# Shaping a nanobody against an aminopeptidase

An arginine near the end of a helix marks this site on an aminopeptidase. Around it lie a hydrophobic patch and a lysine-rich N-terminal strand.

Target sequence: MRKDKKQIIGEEISDESIKLFLGVEPADDTPPSLHKLIKAYRGLRIDDFERFLTFFREAGYDLDARDAKGNDFVALVADQRQAAPYIEALQAAKGA

Starting nanobody: EVQLVESGGGVVQPGGSLRLSCAASGFTFSDWNMSWVRQAPGKGPEWVSSIIDDSQILLYADSVKGRFTISRDNSKNTLYLQMNSLRPEDTALYYCAKEKEGGLFLFDYSSQGTLVTVSS

Backbone model:
């Protein structure tokens, strides 16, 4: 049974909760940096993702990580309609 | 078609426990983050807890931290909420929700809800 979309307004996520996304690990041979980026993209609103990228860089993880097929974050999410702001945020983080 | 069906609600006394279940179908459950949301009578919806697709991150509203535990079993396409030390203010309609990509607290599907009443 399908239900109408519901949204929750006003809940704020702490820095501590955002940093939990640094701790996720892949179950396969995906590079850990790429895995963390994908999980954060799927789980964080854009404002929180920008904050996550600050912590990601401070921890020394690789913004340019690629899987065995040569795909980086941009290649993996480019066909998704919501990805554009996240791609822009990633590119900005590379320039900082 | 996406379906989310919850169960496990009921009437309990303060300090009691309940376990809610949410059975999912119509999508690849293991690919998606999931949430529990509640709505008390006459109030707006309140986020309770979220779990990412592989269970490595569990998030809770401050009001339920230490009392509620979210979990999932991807082999059974089922989401759970263990509610301990229940209080009268936990009385609400509880429903599960599938999160959208790129959006904690943004849901594209939710269940009908199961009523939890905590009263002496």
């Amino acid at each position: 049974m399908r239900k109408d979309k519901k949204q929750i307004i006003g809940e704020e996520i702490s820095d501590e909760s955002i940093k939990l996304f640094l701790g996720v690990e892949p179950a396969d041979d995906t590079p850990p940096s790429l895995h963390k980026l994908i999980k954060a993209y799927r789980g964080l609103r854009i404002d929180d993702f920008e904050r996550f990228l600050t912590f990601f860089r401070e921890a020394g993880y690789d913004l340019d990580a690629r899987d065995a097929k040569g795909n980086d974050f941009v290649a993996l999410v480019a066909d998704q309609r919501q990805a554009a702001p996240y791609i822009e945020a990633l590119q900005a983080a590379k320039g900082a | 078609e996406v379906q989310l069906v919850e169960s496990g609600g009921g009437v309990v006394q303060p300090g009691g426990s309940l376990r809610l279940s949410c059975a999912a179908s119509g999508f690849t459950f293991s690919d998606w983050n999931m949430s529990w949301v509640r709505q008390a009578p006459g109030k707006g919806p309140e986020w309770v807890s979220s779990i990412i697709d592989d269970s490595q991150i569990l998030l809770y509203a401050d009001s339920v931290k230490g009392r509620f535990t979210i979990s999932r079993d991807n082999s059974k396409n089922t989401l759970y909420l263990q509610m301990n030390s229940l209080r009268p203010e936990d009385t609400a309609l509880y429903y599960c929700a599938k999160e959208k990509e790129g959006g904690l607290f943004l849901f594209d599907y939710s269940s009908q809800g199961t009523l939890v009443t905590v009263s002496s």

All structures and all shifts in binding are computed predictions, with no measurement to confirm them. Numbering is sequential along each chain and follows no antibody scheme. Each mutant is built from, and compared with, the best design so far, called the incumbent.

## 1. What does Q56G do?

Predicted binding is weaker. In the binder's CDR2 loop, Q56 rests against target V24 and hydrogen-bonds to the backbone of target E25. Glycine has no side chain for either job, and the mutant cannot be placed reliably.

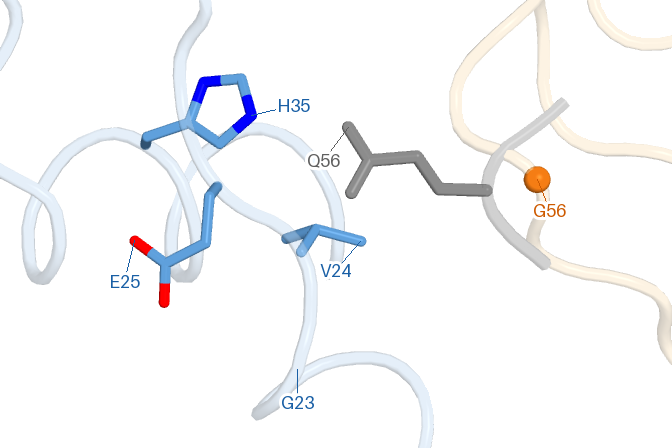
Q56G near target V24 and E25, with the old side chain gray, the new residue orange and target residues blue. Here and below, any dashes link polar atoms that lie close in one sampled model; the text counts only contacts that most of the models share.

## 2. How do F105Y and L106I fare together?

They give a predicted gain and are carried forward. In CDR3, Y105 lies against target I9, G10 and R45, whereas F105 touched target E11 and bonded to the I8 backbone. I106 only grazes target Q7, where leucine had packed. Binder Y109 gains contact with Q7, but binder G102 loses its hydrogen bonds. This mixed exchange singles out neither replacement.

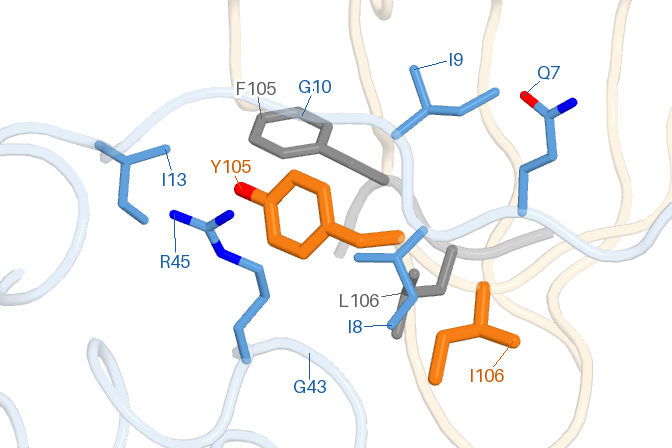
F105Y and L106I beside target Q7, I8, I9, G10 and R45.

## 3. What follows from D53G with Y105R?

A large predicted loss follows. Glycine removes the salt bridge from binder D53 to target K39. R105 bonds to the backbone of target I8 but brings positive charge against target R45. Either replacement could be responsible.

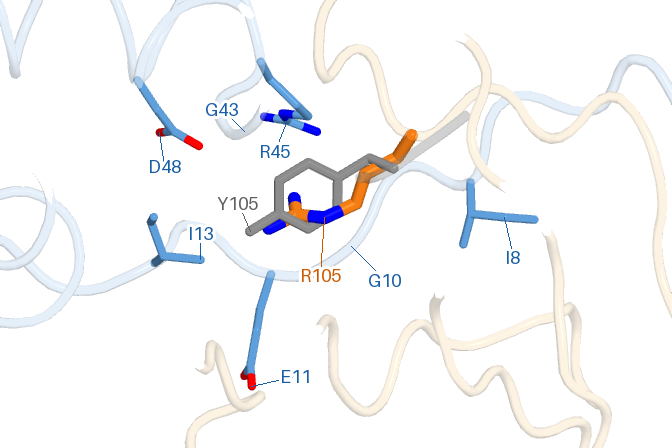
Y105R with target I8, G10 and R45.

## 4. What about L58W with Y105H?

Predicted binding is far weaker. Binder residue 58 hardly reaches target L20 as either leucine or tryptophan. H105 gains a backbone hydrogen bond to target I8 but gives up tyrosine's packing on I9, G10 and R45. That may matter, though the tryptophan's effect cannot be separated from it.

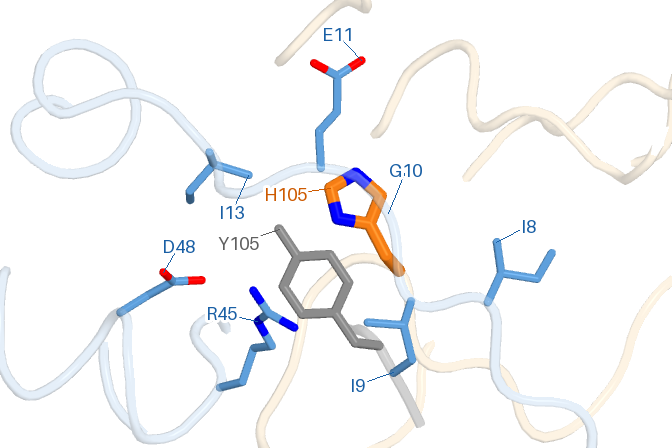
Y105H among target I8, I9, G10 and R45.

## 5. How does N33F compare?

Predicted binding is stronger, and this mutant becomes the incumbent. In CDR1, asparagine only brushed target R42 and G43, while phenylalanine sits against both and against K39. Lysine and arginine have long hydrocarbon stems, which probably give the ring a surface to cover. Binder L104 also meets target Q82, although binder D54 loses its salt bridge to K39.

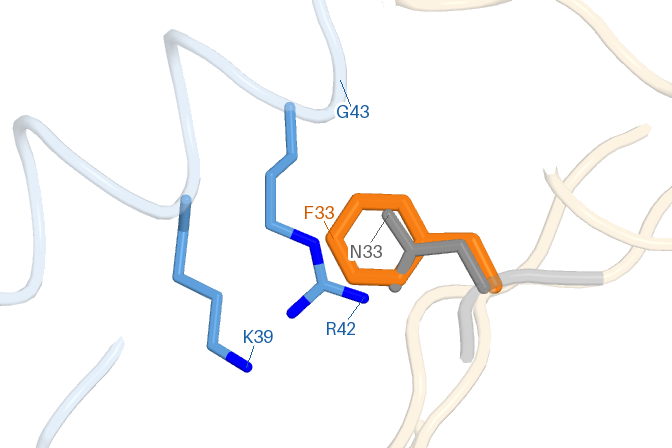
N33F next to target K39, R42 and G43.

## 6. What happens with D53A?

The predicted loss is large. In the incumbent, D53 forms salt bridges with target K39 and R42. Alanine can form neither, and no dependable pose emerges. This single replacement suggests that the carboxylate anchors CDR2 to the basic helix.

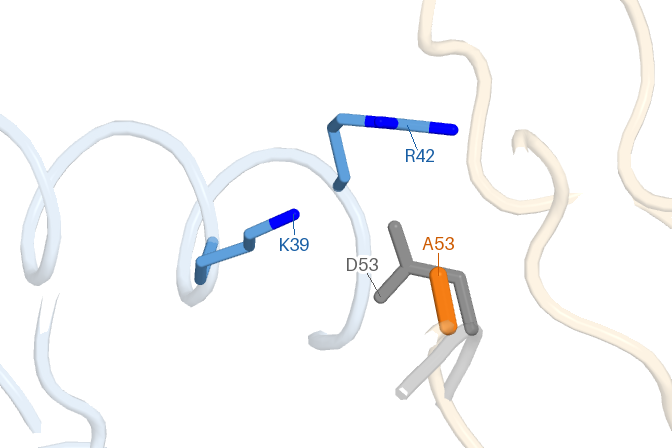
D53A beside target K39 and R42.

## 7. What is the effect of I57W?

Predicted binding becomes much weaker. Binder I57 fits against the hydrophobic patch of target L20, F21 and V24. Tryptophan keeps L20 and F21, reaches target I13 and bonds to the S17 backbone, but leaves V24. Binder L59 also loses F21, so the bulky ring may disturb neighbouring packing.

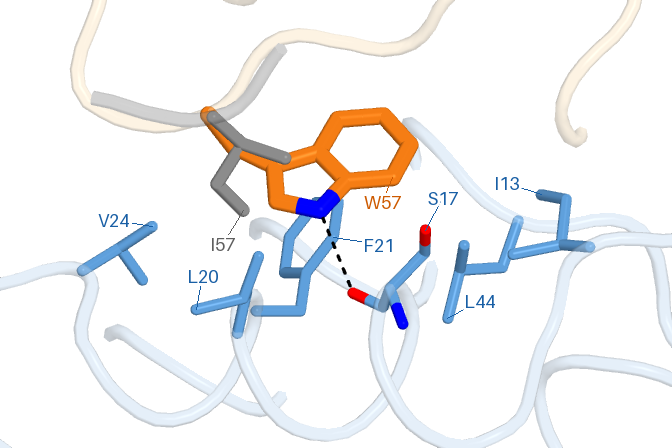
I57W among target I13, S17, L20, F21 and V24.

## 8. Where do D54G and L59N lead?

They lead to a large predicted loss, with no trustworthy pose. Binder D54 had only a glancing contact with target E25, while binder L59 covered target I13 and F21. Polar asparagine may suit that greasy surface poorly, and glycine may loosen the loop, but neither is tested alone.

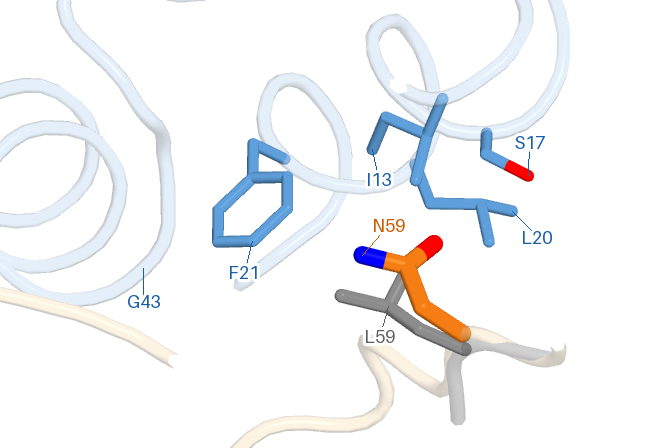
L59N, laid onto the earlier design's pose, near target I13 and F21.

## 9. How does F33D fare?

This mutant has weaker predicted binding. Aspartate forms a salt bridge with target R42 but surrenders the ring's packing across K39, R42 and G43. Binder E99 also loses its own bridge to R42, so the new charge appears merely to trade one pairing for another.

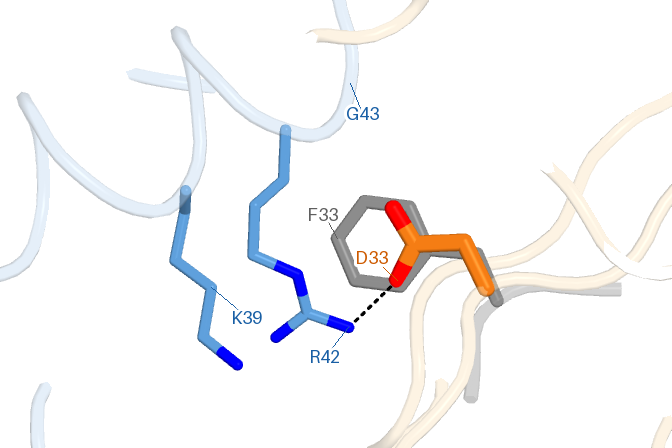
F33D facing target K39, R42 and G43.

## 10. What does L104S change?

It brings a predicted gain and joins the incumbent. In CDR3, leucine leaned on target Q82 and Y86, whereas serine touches target Q7 and hydrogen-bonds to it. Binder Y109 adds a backbone hydrogen bond with target D4. The small polar residue may let the loop settle along the target's N-terminal strand.

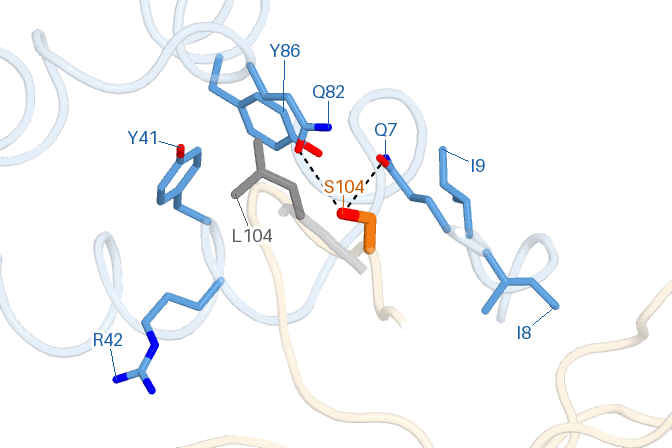
L104S with target Q7, Q82 and Y86.

## 11. What comes of D53E with K100E?

Predicted binding is weaker. The longer acid at binder position 53 still pairs with target K39. E100, however, loses lysine's hydrogen bond and packing with target Q7 and only skims target K5. Binder S104 lets go of Q7 too. The contacts point toward position 100, although the pair leaves that unproven.

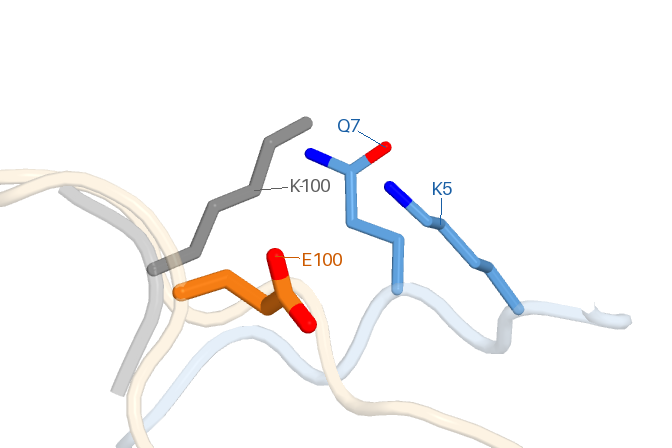
K100E near target K5 and Q7.

## 12. How does I57Y compare?

It causes a large predicted loss. Like tryptophan, tyrosine retains target L20 and F21 and bonds to the S17 backbone, yet loses V24. Both results suggest that this patch prefers a compact aliphatic side chain to a large ring, even one offering a hydrogen bond.

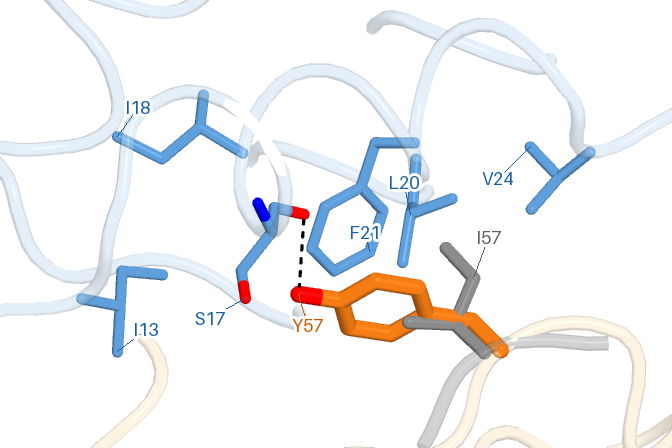
I57Y beside target S17, L20, F21 and V24.

## 13. What do F33I and I106T do together?

Predicted binding is far weaker, and the mutant's placement is uncertain. Binder F33 had covered target K39, R42 and G43, and binder I106 had rested on target K5. Branched isoleucine may be a poor substitute for a flat ring, and threonine offers less hydrophobic surface than isoleucine. Their shares of the loss are unknown.

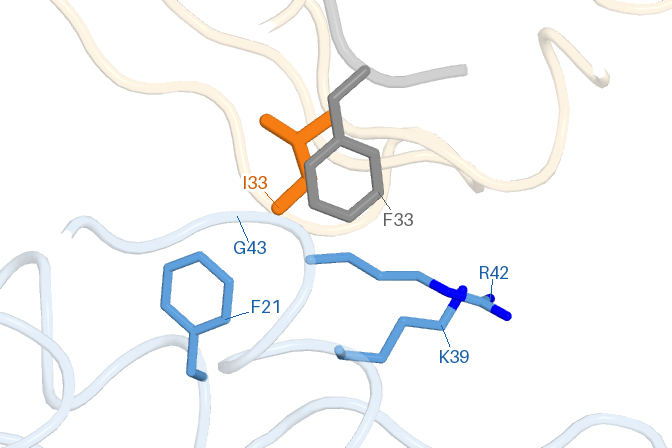
F33I with target F21, K39, R42 and G43.

## 14. What happens with Y109D?

The result is a predicted loss. Near the end of CDR3, Y109 lies against target D4 and K6 and shares a backbone hydrogen bond with D4. Aspartate manages only a faint contact with target M1, and binder K100 loses target Q7. Removing the ring probably hurts, and repulsion from D4 may add to it.

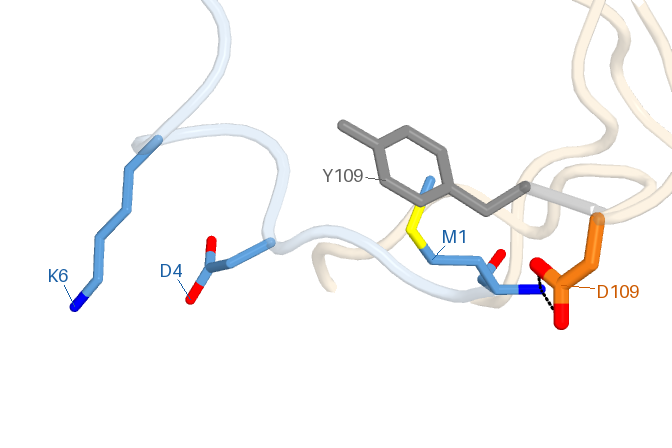
Y109D near target M1, D4 and K6.

## 15. What about Y105F with I106E?

Predicted binding is weaker, and the pose shifts. Binder residue 105 moves its backbone hydrogen bond from target I8 to R42 and settles against G43, L44 and R45. Residue 106 leaves target K5 for a salt bridge with R81 and a hydrogen bond with Q82. These contacts apparently fail to repay those lost along the strand and the loop after it.

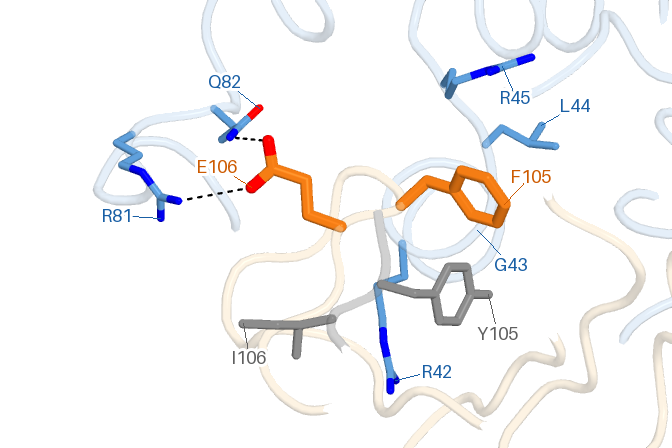
Y105F and I106E, with the old binder laid onto the new pose, near target R42, R45, R81 and Q82.

## 16. What does E101R do?

It makes predicted binding much weaker. In CDR3, E101 sits against target Q80 and Q82, whereas arginine puts positive charge close to target R42. Repulsion is a likely cause, and binder W47 and L59 also lose their hold on target I13.

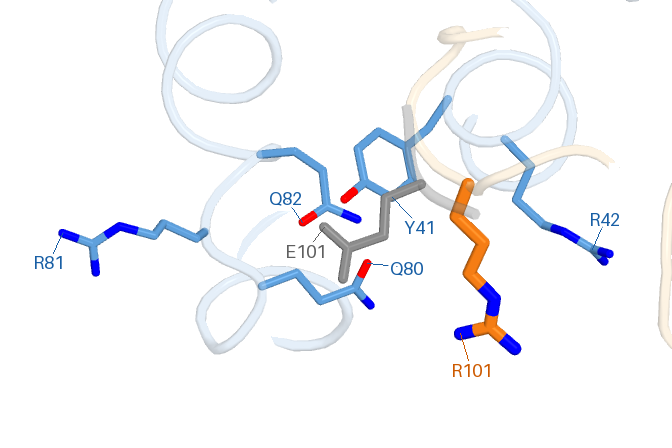
E101R among target R42, Q80, R81 and Q82.

## What this target wants

The best design is mutant 10, which carries N33F, L104S, F105Y and L106I. Its predicted binding is far stronger than the starting nanobody's, and its interface is modelled with confidence.

Final sequence: EVQLVESGGGVVQPGGSLRLSCAASGFTFSDWFMSWVRQAPGKGPEWVSSIIDDSQILLYADSVKGRFTISRDNSKNTLYLQMNSLRPEDTALYYCAKEKEGGSYIFDYSSQGTLVTVSS

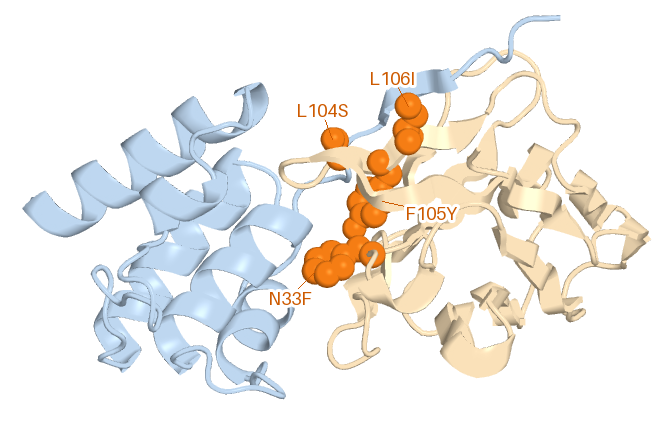
The whole final complex, with the target pale blue, the binder pale orange and side chains that differ from the start as orange spheres.

At the target's basic helix, around K39 and R42, the predictions favor an aromatic ring at binder position 33 and an acid at 53, with binder E99 supplying another salt bridge. At the hydrophobic patch, they favor compact isoleucine at 57, flanked by glutamine at 56 for a hydrogen bond and probably leucine at 59 for packing.

Along the target's N-terminal strand, they favor a CDR3 that pairs backbone to backbone through binder positions 105, 107 and 109, with small polar serine at 104 and tyrosine at 109. Binder K100, Y105 and I106 are also preferred, though only on the evidence of paired replacements.

The predictions argue against large rings at 57, positive charge at 101, aspartate at 33 or 109, and stripping the side chain from 53 or 56. A new hydrogen bond or salt bridge seldom appears to make up for lost packing here.